Side-chain replacements in a minibinder for ribosomal protein bS6

The target was the bacterial small ribosomal subunit protein bS6.

Target sequence: MREYELMCVVHPDLDENALSEMVKRISGWVTDNGGTVLKADVWGKRQLAYPIRKQKQGQYVLFQVNMAPSTGAILERNLRFQEPILRFLLSVK

Starting binder sequence: SEEEEVRYLRRLAKDVYRKADRFIRRRRRRGGDPDDEDRELRRKALRALRRIFHAIISFLTNGGEPTKEVMKILYDFLRIKEEIDRLQ

Predicted complex (target, then binder):
């Protein structure tokens, strides 16, 4: 088990309910694979320095998680399939 | 102080820019499969990225102000990570 930081940049048009469901889905991939979500913190909508997929803004969400490296690989794979996620970075602390 | 912390972030950011640029330029120039030098440059770039990513997250979660400069640094490193992954 190791601590990881995951930053997600999510499509700006997801409303509060849709964003909440995305957060729950991501958290579920961690917990279903033996990890623990220590924190899930919505930082809010912010201007991007350059557009991503023609979006000039993005919603930033920080996760802090404790999980095995194998769970991290599953998480990254699943994140790549989520259309509303414009960008993410998963890094061990 | 917060000013000292931002100076530290700038210093780490310069290191990432340098190392990422070295890897990206070499990968683009050579093409083909990665060799041992490509793998070493990638490893150095990713290590530097890990350091600044943790530092900037720590800064922001401990009350650091999310100025345009700080947020641009974070945005740049998300973009750089994606480019490194694309070129590996």

All structures and effects on binding described here were computed, not measured.

The first mutant carried Y75R, in the binder's third helix. Tyr75 had rested against the target's Leu48, Ala49, Tyr50 and Ile52 and hydrogen-bonded to the backbone of Tyr50. The predicted loss was large, and the starting design remained the running best. No reliable bound arrangement emerged, perhaps because a long, positive side chain was unwelcome near the target's Arg87.

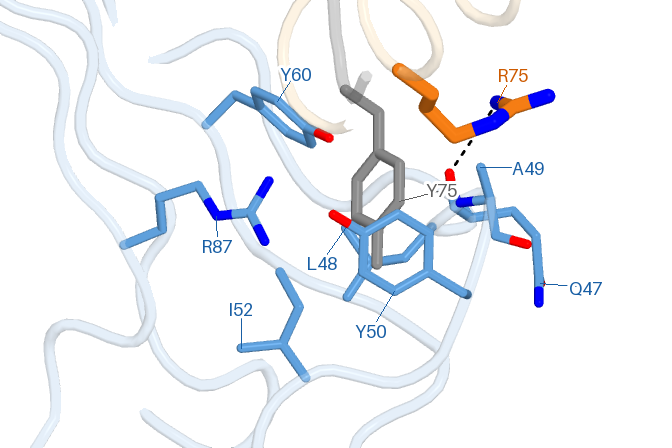
Y75R near target Leu48, Ala49, Tyr50, Ile52 and Arg87, with the old side chain gray, the new one orange and target residues blue. In every panel, a dashed line is a polar contact in that particular model; a bond that most other predictions lack is treated as absent in the text.

In the second helix, H54N replaced a histidine that hydrogen-bonded to the target's Glu5 and touched its Lys93. Predicted binding was about the same, and the histidine stayed. Asn54 still touched Lys93 but lost the bond to Glu5. That bond may have been dispensable, or offset by a new one between binder Asp76 and target Tyr50.

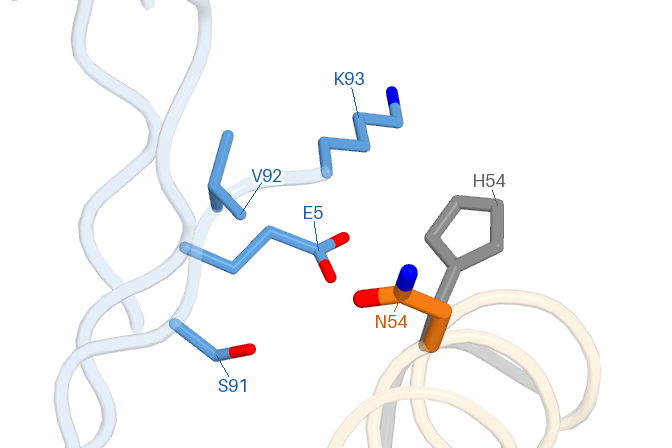
H54N with target Glu5, Ser91, Val92 and Lys93.

H54W exchanged the same histidine, beside target Glu5 and Lys93, for tryptophan. This mutant was predicted to bind far worse and was dropped. It could not be placed on the target with confidence. Since the smaller asparagine had been tolerated, the bulky double ring probably needed more room than the site offered.

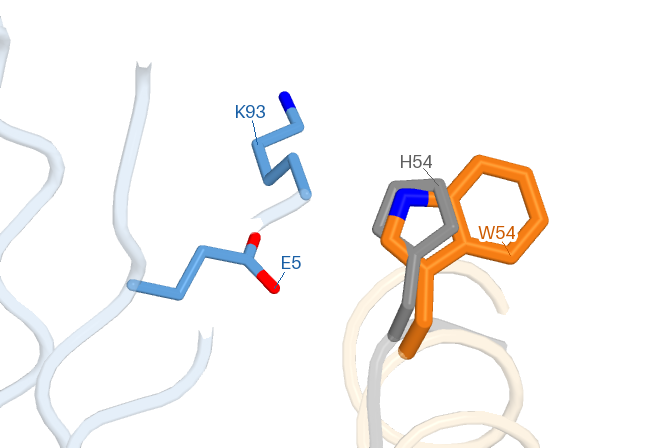
H54W with target Glu5 and Lys93.

L74P and L78K came together in the third helix, where Leu74 had touched target Tyr60 and Leu78 had lain against target Met7 and Leu89. The modelled interface deteriorated sharply, so both leucines stayed. There was no dependable complex to inspect, and either replacement could have been responsible: proline disrupts a helix's backbone hydrogen bonds, and lysine would bring a charge into a nonpolar patch.

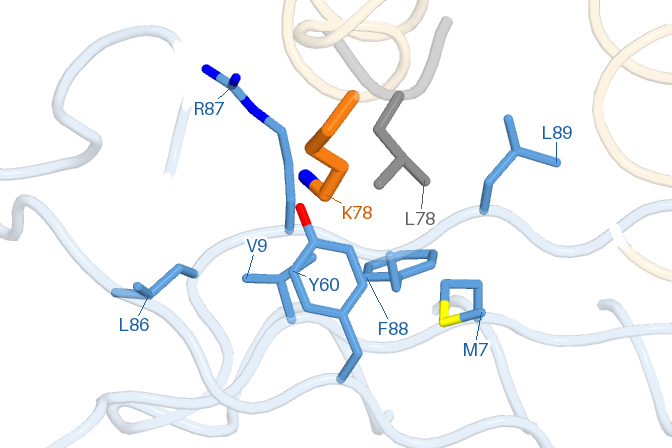
L78K laid onto the earlier design's pose, near target Met7, Val9, Phe88 and Leu89.

The next mutant combined P66Q and I73L. Pro66, in a binder loop, had leaned on the target's Arg46, while Ile73, in the third helix, had no lasting contact with the target. A large predicted gain made this the running best, and both replacements were carried forward. Gln66 hydrogen-bonded to Arg46, whereas Leu73 still made no consistent contact. Elsewhere, binder His54 settled against target Glu5, and binder Ile57 and Met71 lost touch with target Trp43 and Arg46, respectively. The new bond may have helped, as may leucine's greater preference for helices, but this mutant could not separate the two.

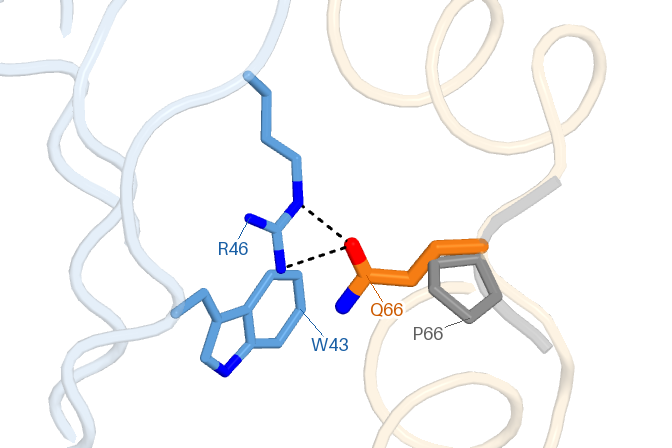
P66Q with target Trp43 and Arg46.

I57V was paired with L78Y. Ile57, in the second helix, had contacted target Glu5 and Leu62, and Leu78 had sat against target Met7, Arg87 and Leu89. Predicted binding was far worse, and neither replacement was kept. The binder's position became uncertain. Valine might have left a gap, or tyrosine might have crowded a space suited to leucine.

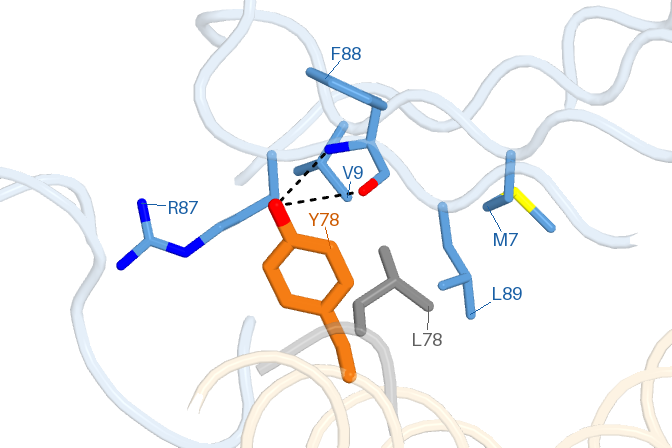
L78Y with target Met7, Val9, Arg87, Phe88 and Leu89.

Another pair, I57W and R79E, replaced the isoleucine next to target Glu5 and Leu62 and a third-helix arginine that lay along target Arg87. The result was a large predicted loss, leaving the running best unchanged. No trustworthy binding mode was found. Glutamate could in principle complement Arg87, so the bulk of tryptophan seemed the likelier cause, although neither replacement was tested alone.

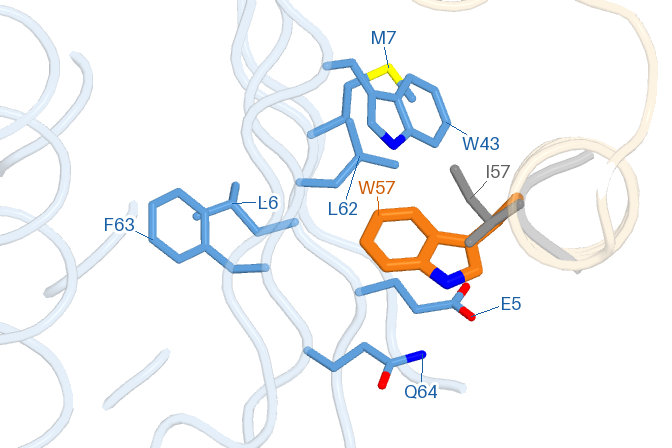
I57W with target Glu5, Met7, Trp43, Leu62 and Gln64.

K81R altered a third-helix lysine that formed a salt bridge with target Glu76 and rested on target Leu89. The modelled interface deteriorated greatly, and the lysine was retained. Arg81 still touched Leu89 but made no salt bridge, and binder His54 no longer pressed against target Glu5. Arginine's broad, flat end apparently could not meet Glu76 as lysine's compact amine had, despite carrying the same charge.

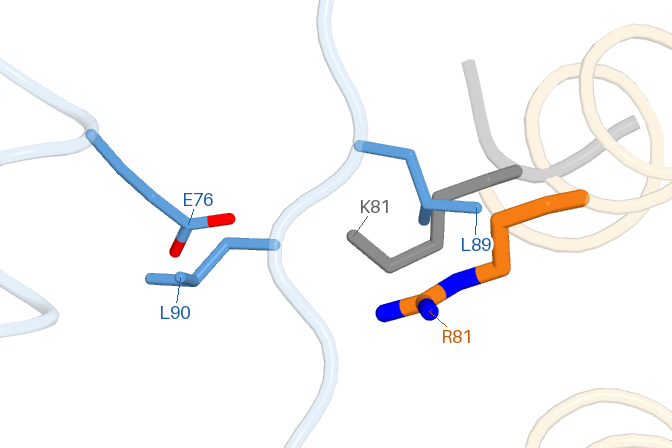
K81R with target Glu76, Leu89 and Leu90.

With I57L, the isoleucine touching target Glu5 and Leu62 became its isomer. The mutant was predicted to bind much worse and was set aside. Leu57 kept those neighbours and also reached target Trp43, while binder Leu78 picked up target Phe88 and binder His54 lost its packing against Glu5. These contacts did not readily explain so large a loss. The site may have depended on isoleucine's particular shape.

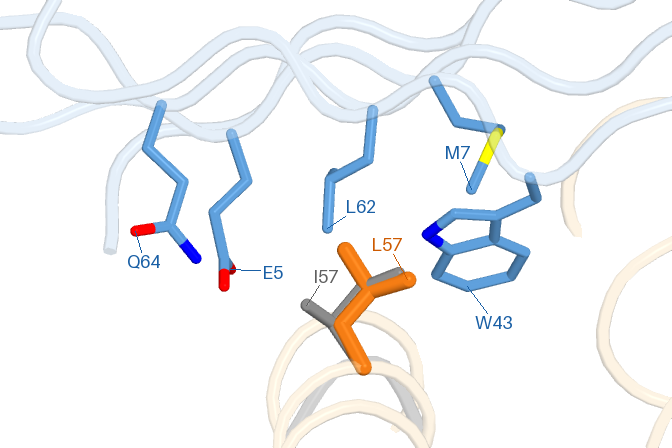
I57L with target Glu5, Met7, Trp43, Leu62 and Gln64.

K44E reversed the charge of a second-helix residue that had no persistent contact with the target. There was no appreciable predicted gain or loss, and Lys44 stayed. Glu44 did not engage the target either, and probably lay too far away for its charge to matter. Binder His54 again lost its packing against target Glu5, which suggested that this shift alone had not caused the preceding losses.

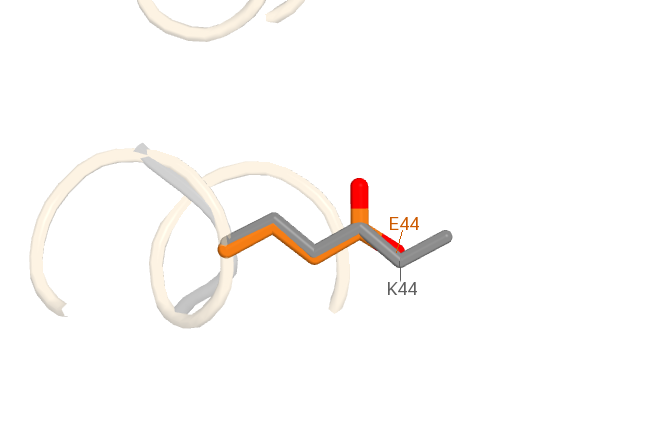
K44E, with no target residue close enough to be drawn.

M71Q and L74Y changed third-helix residues that both lay against the target's Tyr60. Together they brought a large predicted loss and were discarded. The complex could not be modelled reliably. A polar glutamine may have covered the Tyr60 ring poorly, or the incoming tyrosine may have been too large to fit beside it.

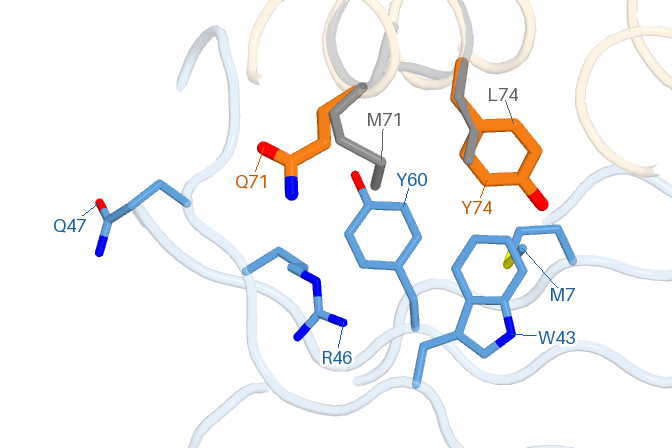
L74Y and M71Q laid onto the earlier design's pose, near target Met7, Trp43, Arg46 and Tyr60.

Y75D returned to the tyrosine that lay across target Leu48, Ala49, Tyr50 and Ile52 and bonded to the Tyr50 backbone. The modelled interface improved, and Y75D joined P66Q and I73L in the running best. Asp75 gave up Leu48 and Ile52 but stayed against Ala49 and Tyr50. It hydrogen-bonded to the Ala49 backbone, to target Tyr60 and, through its own backbone, to Tyr50. Nearby, binder Lys72 reached Ala49, the backbone of binder Asp76 bonded to Tyr50, and binder Gln66 settled against target Arg46. A short hydrogen-bond acceptor seemed to suit this target loop better than an aromatic ring, and far better than arginine, a long, positive donor.

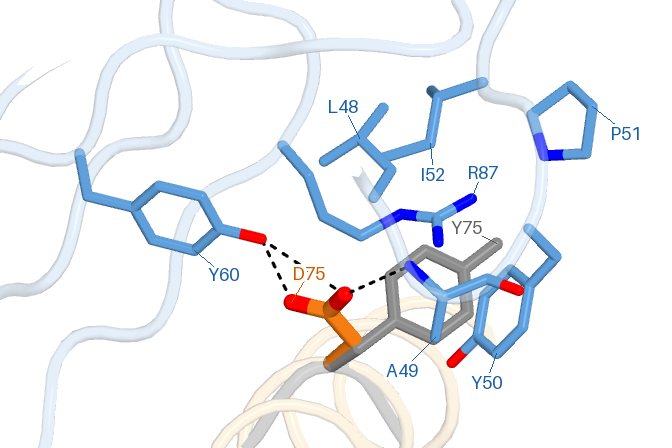
Y75D with target Leu48, Ala49, Tyr50, Ile52 and Tyr60.

R79T and E82D shortened two third-helix side chains. Arg79 had touched target Tyr50 and the similarly charged Arg87, while Glu82 had formed a salt bridge with Arg87. Predicted binding hardly moved, and the pair was not adopted. Thr79 hydrogen-bonded to Tyr50 and Asp82 preserved the salt bridge, although binder Asp75 lost its packing against Tyr50. Relief from charge repulsion may have balanced the lost packing.

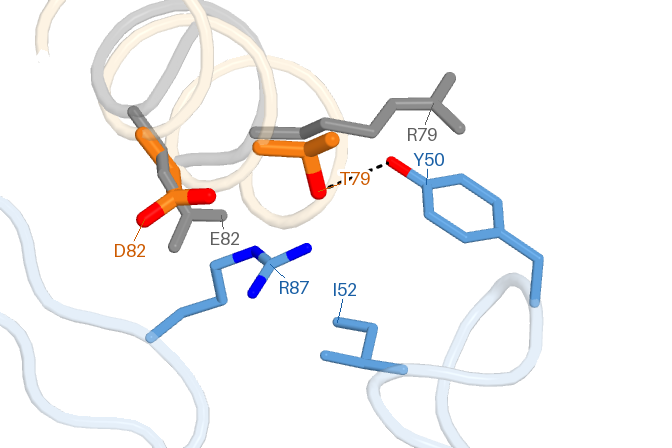
R79T and E82D with target Tyr50, Ile52 and Arg87.

F53S came with M71E. Phe53, in the second helix, had spanned target Glu5, Met7, Leu89 and Ser91, and Met71 had contacted target Arg46 and Tyr60. This mutant was predicted to bind far worse and was not kept. It found no convincing position on the target. Removing the phenyl ring plausibly left a cavity over the target's strands, but a charge next to Tyr60 could also have contributed.

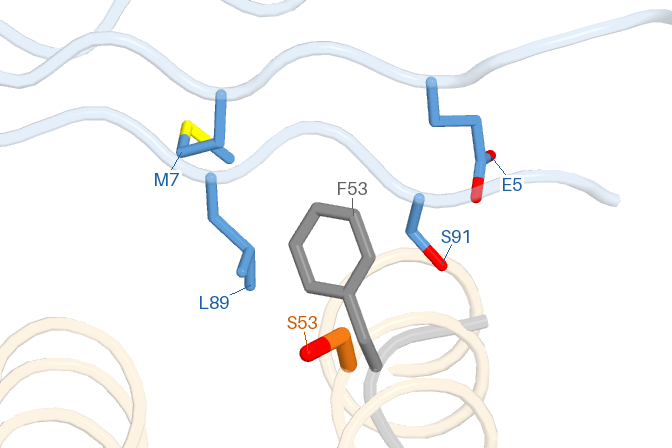
F53S with target Glu5, Met7, Leu89 and Ser91.

Q66P restored the original loop proline. Gln66 had lain against target Arg46 and hydrogen-bonded to it through both side chain and backbone. The modelled interface neither improved nor deteriorated appreciably, so the running best kept glutamine. Pro66 retained the packing and the backbone bond, implying that the side-chain bond added little here. The earlier gain might therefore have owed something to I73L, although the arrival of Asp75 in the binder prevented a clean comparison.

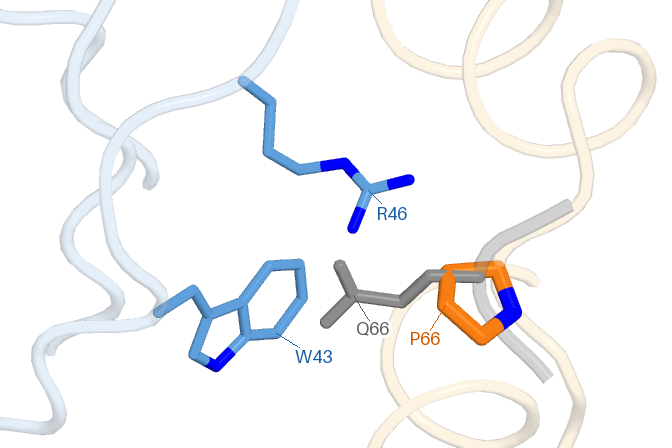
Q66P with target Trp43 and Arg46.

L78Q placed an amide where leucine had nestled among target Met7, Arg87, Phe88 and Leu89. The mutant was predicted to bind worse, and leucine stayed. Gln78 kept the same neighbours and added a hydrogen bond to the Met7 backbone. That bond probably did not repay the cost of removing water from a polar group in largely nonpolar surroundings.

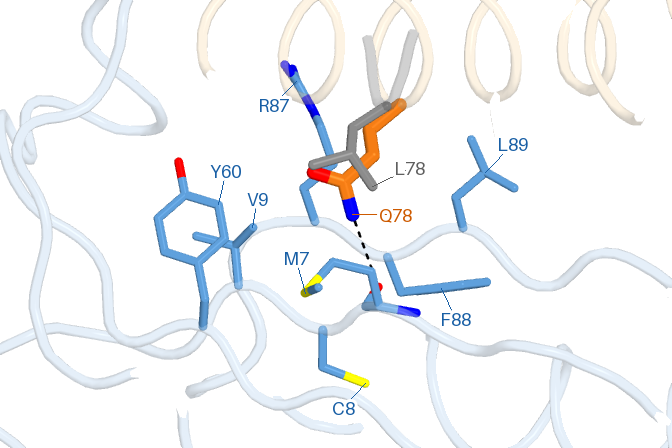
L78Q with target Met7, Val9, Arg87, Phe88 and Leu89.

The best design overall carried P66Q, I73L and Y75D. It was predicted to bind far better than the starting design, and its interface was modelled with confidence.

Final binder sequence: SEEEEVRYLRRLAKDVYRKADRFIRRRRRRGGDPDDEDRELRRKALRALRRIFHAIISFLTNGGEQTKEVMKLLDDFLRIKEEIDRLQ

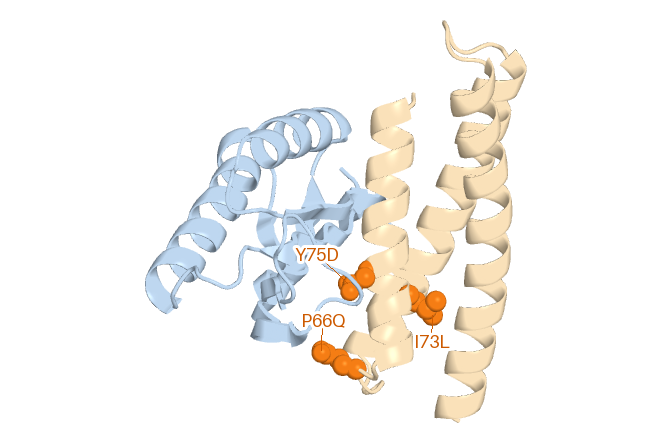
The whole final complex, with the target pale blue, the binder pale orange and the side chains changed by P66Q, I73L and Y75D as orange spheres.

Taken together, the predictions favored a closely fitted nonpolar face against the target's strands. Binder Phe53 and Leu78 covered target Met7 and Leu89, binder Ile57 met target Leu62, and binder Met71 and Leu74 lay against target Tyr60. Single replacements supported isoleucine at position 57 and leucine at 78, whereas the evidence for positions 53, 71 and 74 came only from paired changes.

Around that face, the predictions favored precisely placed polar groups on the binder: aspartate at 75 for target Ala49, Tyr50 and Tyr60, and lysine at 81 for target Glu76. Either acidic residue at 82 maintained the salt bridge to target Arg87. Binder position 54 accepted histidine or asparagine, position 66 accepted glutamine or proline once Leu73 and Asp75 were present, and position 44 tolerated either charge.

The binder changes to avoid, by these predictions, were tryptophan at 54, arginine at 75 or 81, and polar or reshaped side chains in the nonpolar face. Even a conservative replacement could bring a large predicted loss, and an added hydrogen bond did not guarantee a predicted gain.